Mutations in a minibinder against a bacterial ChrR-like cupin domain

The binder covers a patch of strands and adjoining loops on a bacterial ChrR-like cupin domain-containing protein. This surface mixes isoleucines and prolines with several arginines and a few acidic side chains. The binder is a helical minibinder of 87 residues.

Target sequence: MFQPTGLTPVSFESCEAIAIGPGCTRRDLPSRPGVRVWIVEMAPGSEWPRVDRHGEGGEDVFVLDGEVIEGDERFGVGTYLHFDPDSRHRPRTETGVRLIGFNLL

Starting binder sequence: MKLLDILEKFIKEKQSKKVYNRFIEKKEEIKEILLEIYEDIKKNPENIMANMYNILEDLRIEPQATYKFLNEKREELIEVVKEAIKQ

Predicted structure:
């Protein structure tokens, strides 16, 4: 049996949550320098508090639960959303949603 | 501006010199960002939390320190926004 080295397992539920807007919370997961890995949960009927703009590193998002609405399209569990550098969006949800995301800094 | 003063004090007292130097380099940009989002945060003062989070992330402040700052200063940040509404 091979034992891993360099592994740091973390339950996202053990990570501190911060309320970043009405119905919106963020948890940051441990990550390498230069990368942010996060969980965002948005309550049913909520919307991101402003138009969000991504930097030079863009953003990659995966839907873990529920549905996120971007413009007039809905994306459910299992959807991968890739945002180019300097992209802009303001996500909302009717069902509630849990997202995992990755930003290069 | 009071928002910028609160941020600078935190960075100077709780963050590395490298982070403080990055703040000084970006200080005018941060001020412009805060002014740009002003109308949005006047309508929903809690929106300052997400906007401040983004600013701290751009300065590469670690999440734990960001969470501590935002949680400890939540009421003060919101009150500063409310006072600005009164003109």
């Amino acid at each position: 049996m091979f034992q891993p080295t360099g592994l740091t397992p973390v339950s996202f539920e053990s990570c501190e949550a911060i309320a970043i807007g009405p119905g919106c919370t963020r948890r940051d997961l441990p990550s390498r320098p230069g990368v942010r890995v996060w969980i965002v949960e948005m309550a049913p009927g909520s919307e991101w508090p402003r138009v969000d703009r991504h930097g030079e590193g863009g953003e990659d998002v995966f839907v873990l639960d529920g549905e996120v609405i971007e413009g007039d399209e809905r994306f459910g569990v299992g959807t991968y959303l890739h945002f180019d550098p300097d992209s802009r969006h303001r996500p909302r949800t009717e069902t509630g949603v849990r997202l995992i995301g990755f930003n290069l800094l | 501006m009071k928002l910028l003063d609160i941020l600078e004090k935190f960075i100077k007292e709780k963050q590395s010199k490298k982070v403080y130097n990055r703040f000084i380099e970006k200080k005018e940009e941060i001020k412009e960002i805060l002014l740009e989002i002003y109308e949005d945060i006047k309508k929903n003062p809690e929106n300052i939390m997400a906007n401040m989070y983004n600013i701290l992330e751009d300065l590469r402040i670690e999440p734990q320190a960001t969470y501590k700052f935002l949680n400890e200063k939540r009421e003060e940040l919101i009150e500063v926004v409310k006072e600005a509404i009164k003109q």

All structures and binding effects described here are predicted by computation, and none is an experimental result. Each step makes one mutation in the baseline, the best design so far, and is compared with it.

Step 1. N54K, in binder helix 3, gives a large predicted gain. The starting design has no reliable placement on the target, whereas the variant docks with K54 against target R50. The longer side chain may help it reach this target loop, but with no earlier pose to compare, the reason is uncertain. K54 enters the baseline.

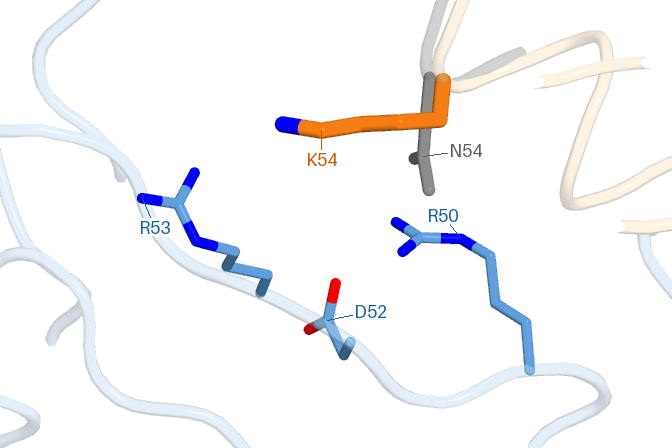
N54K beside target R50, D52 and R53, with the old side chain in gray, the new one in orange and target residues in blue. The close-ups each come from a single predicted structure, whose polar contacts are dashed; some don't hold up in repeat predictions, and the text doesn't count them.

Step 2. L70F, in helix 4, is predicted to bind far worse. Binder L70 rests on target I18, and with phenylalanine there the binder has no well-defined pose. Both side chains are hydrophobic, so the trouble probably lies in the size and shape of the ring. L70 stays.

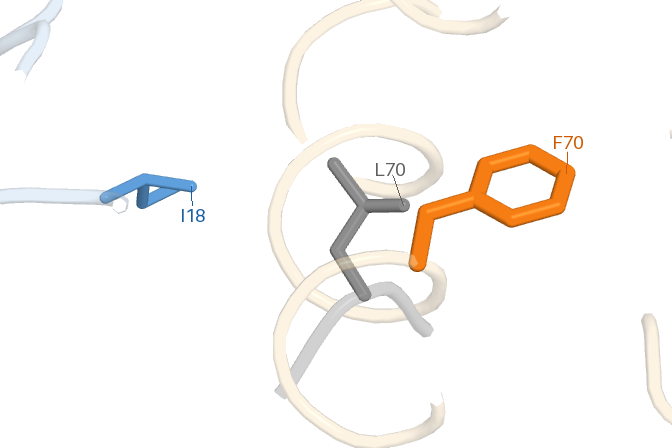
L70F shown with target I18.

Step 3. L70E ranks far lower than the baseline. A charged group replaces the leucine lying against target I18, and the docking becomes uncertain. Together with step 2, this suggests that the spot needs both a nonpolar side chain and a close fit, so leucine is kept.

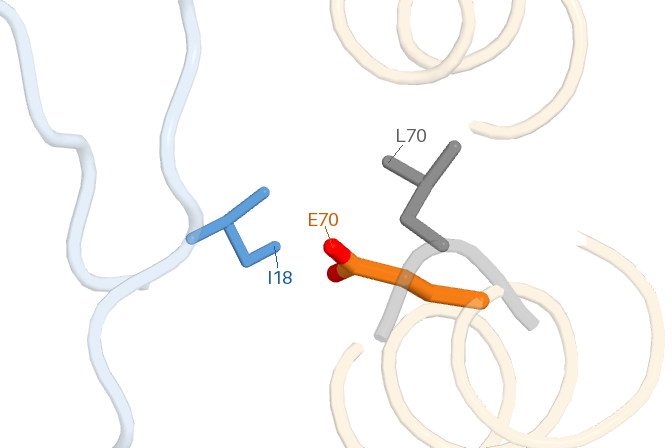
L70E beside target I18.

Step 4. Y67I, in helix 4, brings a large predicted loss. Binder Y67 lies across target E16, A17, I18 and D28, and hydrogen-bonds to the D28 side chain and the backbones of R26 and D28. The variant cannot be placed reliably, perhaps because isoleucine offers no polar group to this partly polar patch. The baseline is unchanged.

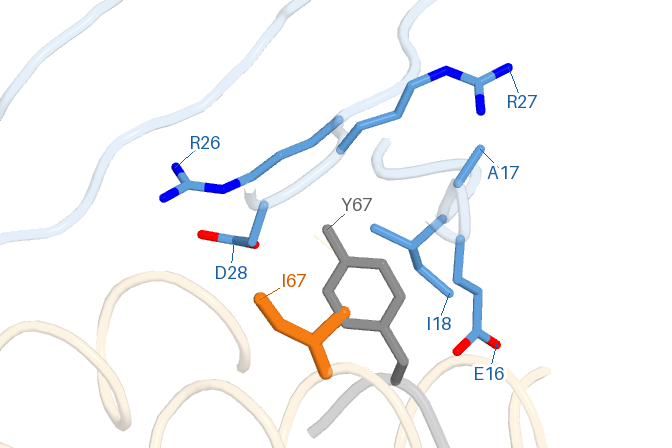
Y67I laid onto the baseline's pose, with target E16, A17, I18, R26, R27 and D28.

Step 5. I33D, in helix 2, is predicted to bind better. I33 has no consistent partner on the target, while D33 forms a salt bridge with target R50. Binder I37 also comes into contact with that arginine. The complementary charge plausibly draws helix 2 toward the loop, and D33 is carried forward with K54.

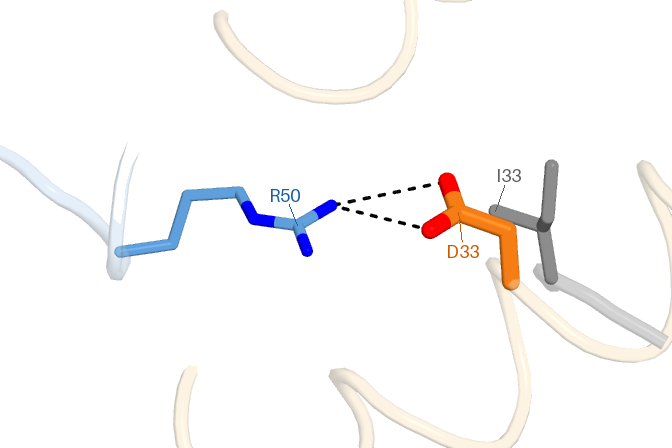
I33D shown with target R50.

Step 6. P63Y, in helix 4, ranks far lower. The compact proline sits against target D28 and R36, and replacing it leaves no dependable binding pose. Tyrosine may be too bulky here, or the beginning of the helix may rely on proline's restricted backbone. P63 remains.

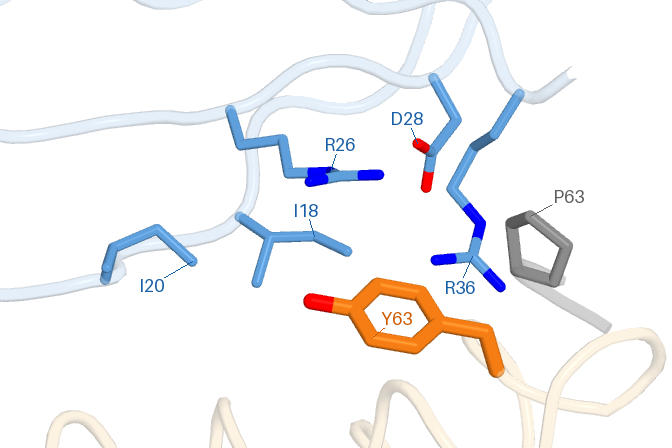
P63Y among target I18, I20, R26, D28 and R36.

Step 7. E57K, in helix 3, produces a large predicted loss. Binder E57 forms salt bridges with target R26 and R36 and touches target L105. The lysine variant has no settled position on the target, probably because it points a positive charge at two arginines. The mutation is dropped.

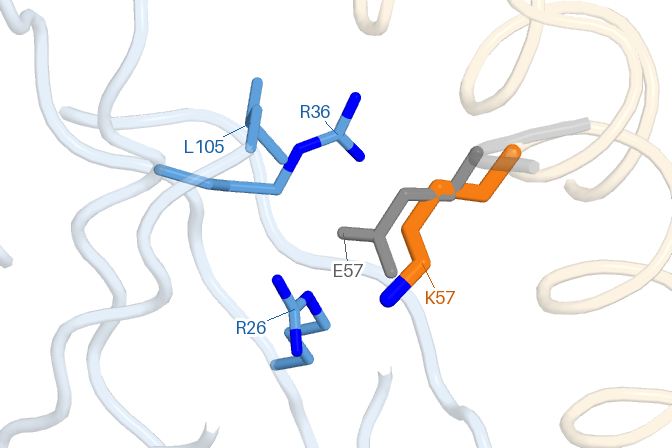
E57K with target R26, R36 and L105.

Step 8. R60F, in the loop between helices 3 and 4, is predicted to bind far worse. Binder R60 leans on target L105, and the phenylalanine variant does not dock convincingly. That contact does not explain the result, since phenylalanine could also pair with a leucine. The baseline keeps R60.

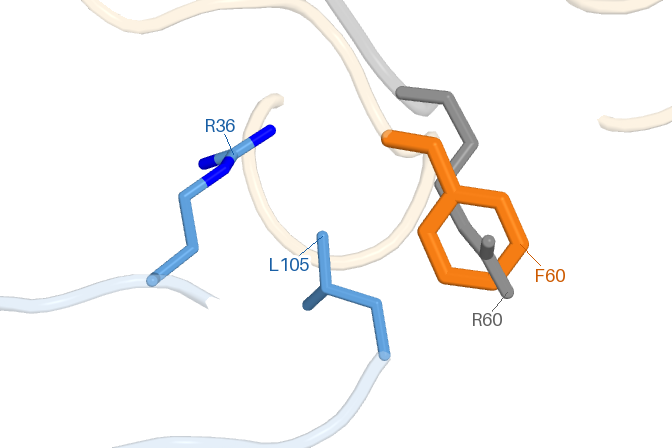
R60F beside target R36 and L105.

Step 9. P63H ranks far below the baseline. As with tyrosine, removing the proline that meets target D28 and R36 leaves the pose unresolved. Two aromatic rings of different size fare alike, which is consistent with a need for proline's compactness or its backbone geometry. P63 is retained.

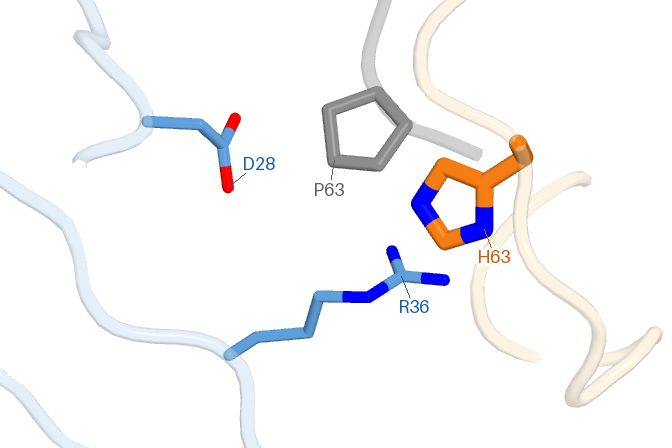
P63H laid onto the baseline's pose, with target D28 and R36.

Step 10. R74A, in helix 4, gives a large predicted loss. Binder R74 hydrogen-bonds to the backbone of target A19, while alanine makes no lasting contact. Helix 2 also loses its salt bridges from D33 to target R50 and from D40 to target R90, along with the contact between binder I37 and R50. The long arginine may help orient the whole binder, and it stays.

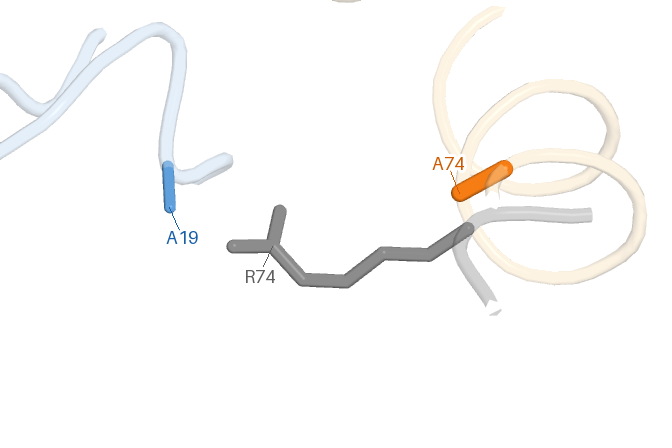
R74A shown with target A19.

Step 11. Y67T ranks higher than the baseline. Threonine gives up tyrosine's hydrogen bonds to target R26 and D28 but still touches target E16 and I18. Binder Y53 now meets I18 and hydrogen-bonds to target R36, and binder N71 gains a hydrogen bond to the backbone of target A17. On helix 2, D33 and I37 lose target R50, and D40 loses target R90. A smaller residue may let its neighbors settle closer, but size alone cannot account for isoleucine's loss in step 4. Threonine's hydroxyl may be the difference, although it shows no hydrogen bond to the target and isoleucine was tested without D33. T67 joins the baseline.

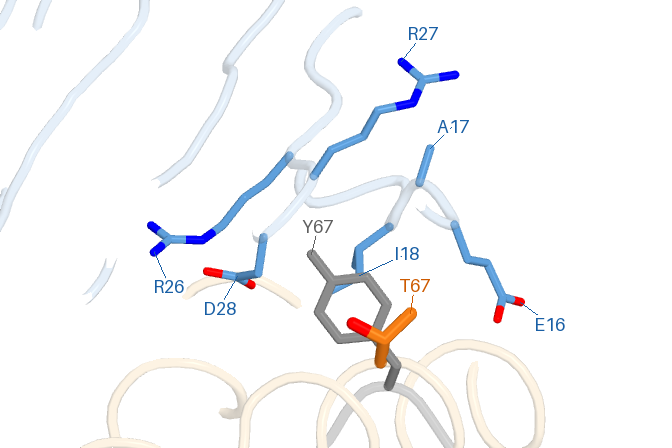
Y67T among target E16, A17, I18, R26, R27 and D28.

Step 12. N71R, in helix 4, is predicted to bind far worse. Binder N71 hydrogen-bonds to target E16 and the backbone of A17. Arginine instead lies against E16 in a salt bridge, and binder E57 regains a bridge to target R26, but binder Y53 loses its contact with target I18 and its bond to R36. The added charge pairs apparently cannot replace the close fit of the short amide. N71 is kept.

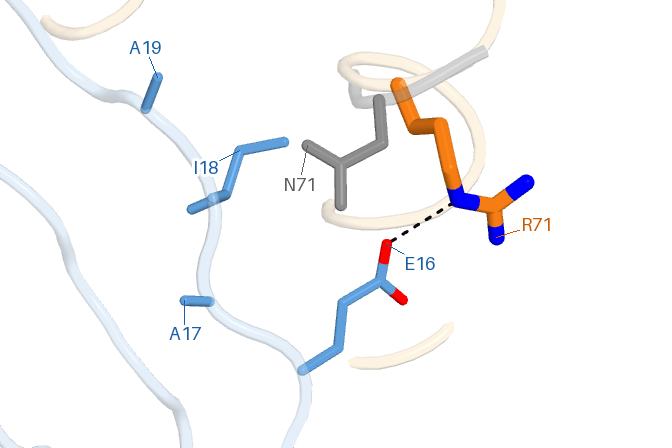
N71R with target E16, A17, I18 and A19.

Step 13. N71H leads to a large predicted loss. Histidine touches target E16 and keeps a hydrogen bond to it, but drops the one to the A17 backbone. Salt bridges return at binder D33, D40 and E57, while hydrogen bonds vanish from binder N47 to the target P49 backbone and from binder Y53 to target R36. Again, extra salt bridges seem not to offset the lost bonds, and the baseline stands.

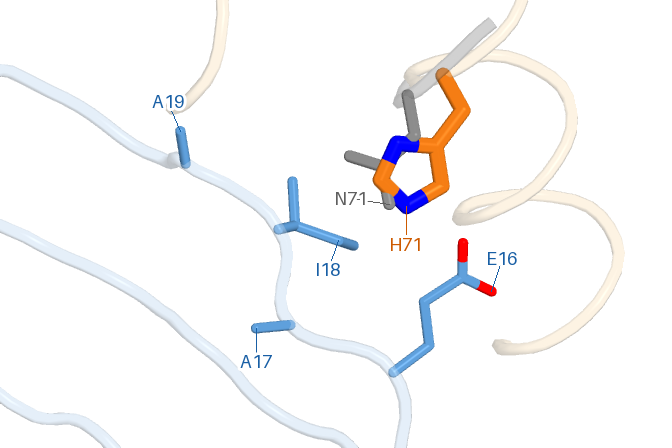
N71H beside target E16, A17, I18 and A19.

Step 14. E57L ranks far lower. In this baseline, binder E57 forms a salt bridge with target R36 and touches target L105. Leucine still reaches R36 but has no charge to offer. With step 7, this suggests that the arginine-rich patch prefers an acidic neighbor to a nonpolar or basic one. E57 stays.

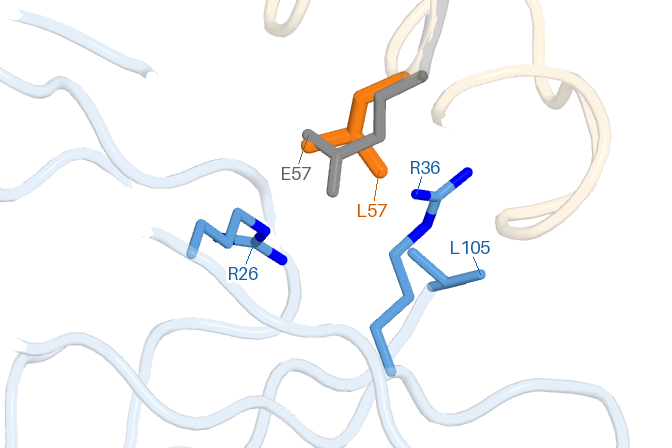
E57L shown with target R26, R36 and L105.

Step 15. N71F is predicted to bind far worse. Phenylalanine cannot reproduce asparagine's hydrogen bonds to target E16 and the A17 backbone, and no trustworthy pose emerges. Added bulk and lost polarity probably both contribute, and the mutation is set aside.

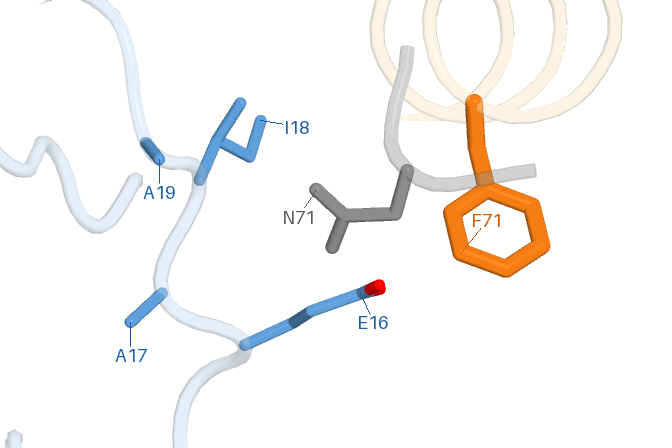
N71F with target E16, A17, I18 and A19.

Step 16. I37N, in helix 2, yields a large predicted gain. I37 has no persistent target contact in this baseline, whereas N37 rests against target R50. Binder D33 now forms salt bridges with target R50 and R53, and binder D40 with target R90. Binder N47 loses its bond to the target P49 backbone, and E57 its bridge to target R36, so that bridge alone is unlikely to explain the preference for glutamate. A polar side chain at 37 may let helix 2 sit more comfortably against these charged residues. N37 is carried forward.

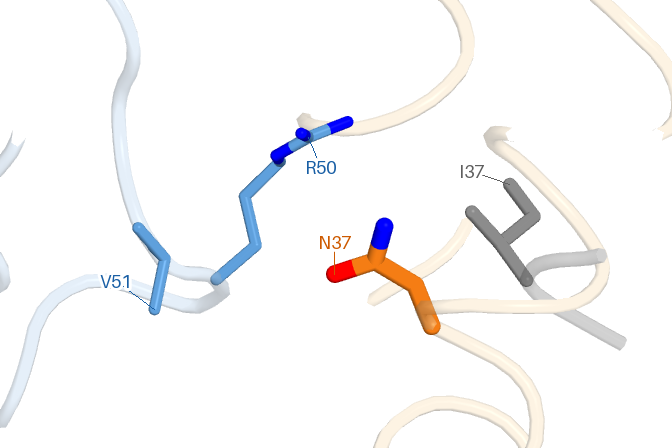
I37N beside target R50 and V51.

Step 17. N71Y ranks lower than the baseline. Tyrosine only grazes target E16 and makes neither of asparagine's hydrogen bonds, though binder N47 recovers its bond to the target P49 backbone. Like arginine, histidine and phenylalanine, it is larger than asparagine and shows no bond to the target A17 backbone, which may be their shared weakness. N71 remains.

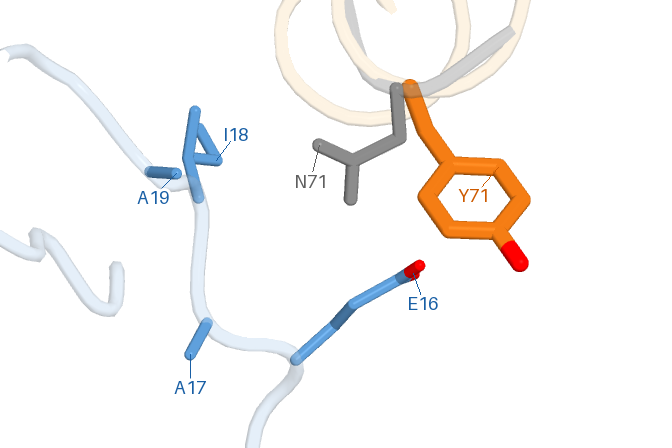
N71Y among target E16, A17, I18 and A19.

Step 18. N51R, in helix 3, causes a large predicted loss. Binder N51 hydrogen-bonds to target R50, while arginine merely lies against it. Binder A50 and K54 also come to touch R50, and E57 regains its bridge to target R36. However, binder D33 loses both salt bridges and N37 loses its contact with R50. A long, positive side chain may displace the target arginine from helix 2. N51 is retained.

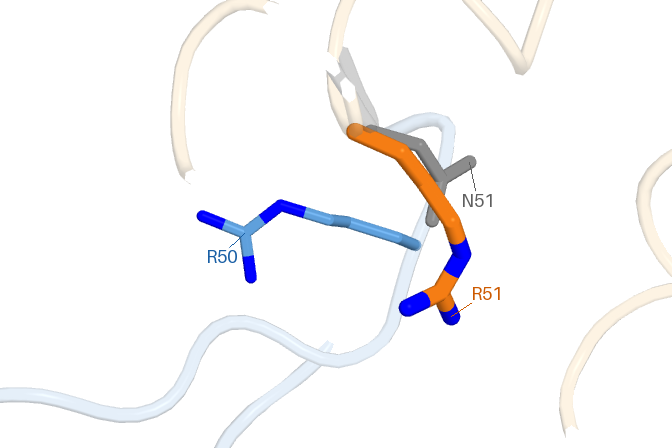
N51R shown with target R50.

The best design overall is the baseline from step 16, I33D+I37N+N54K+Y67T. It ranks far higher than the start, and its interface is predicted with confidence.

Final binder sequence: MKLLDILEKFIKEKQSKKVYNRFIEKKEEIKEDLLENYEDIKKNPENIMANMYKILEDLRIEPQATTKFLNEKREELIEVVKEAIKQ

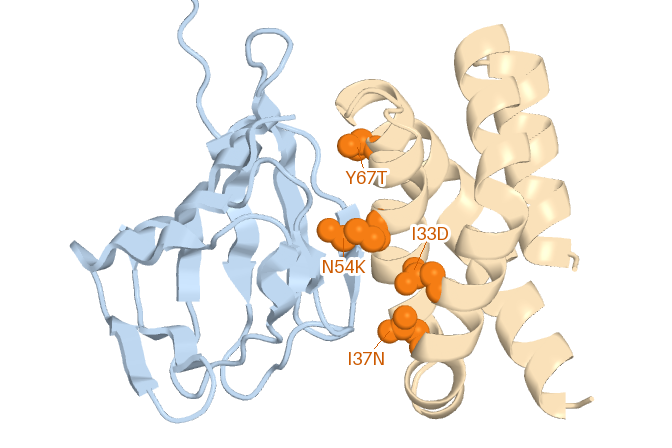
The whole final complex, with the target in pale blue, the binder in pale orange and the side chains that differ from the start as orange spheres.

Along target E16 to A19, the predictions favor a closely fitted helix 4. This means a small polar threonine at binder position 67, leucine at 70 against target I18, and N71 and R74 to hydrogen-bond with the target backbone. Nearby, they favor compact P63 against target D28 and R36, and acidic E57 beside R36. Binder Y53 links these regions, touching target I18 and I20 and hydrogen-bonding to R26, D28 and R36, while binder M49 and A50 cover I20. The roles of Y53, M49 and A50 rest on modelled contacts alone.

Around target R50, R53 and R90, the predictions favor acidic and small polar side chains: D33 and the untested D40 and D58 for salt bridges, with N37 and N51 beside R50. Lysine suits binder position 54, where in the final model it pairs with target D52.

The predictions argue against positive charge at binder positions 51 and 57, leucine at 57, aromatic rings at 60, 63 and 70, glutamate at 70, isoleucine at 67, larger residues at 71, and trimming R74 to alanine. They also suggest judging a new salt bridge by what the rest of the interface gives up to make it.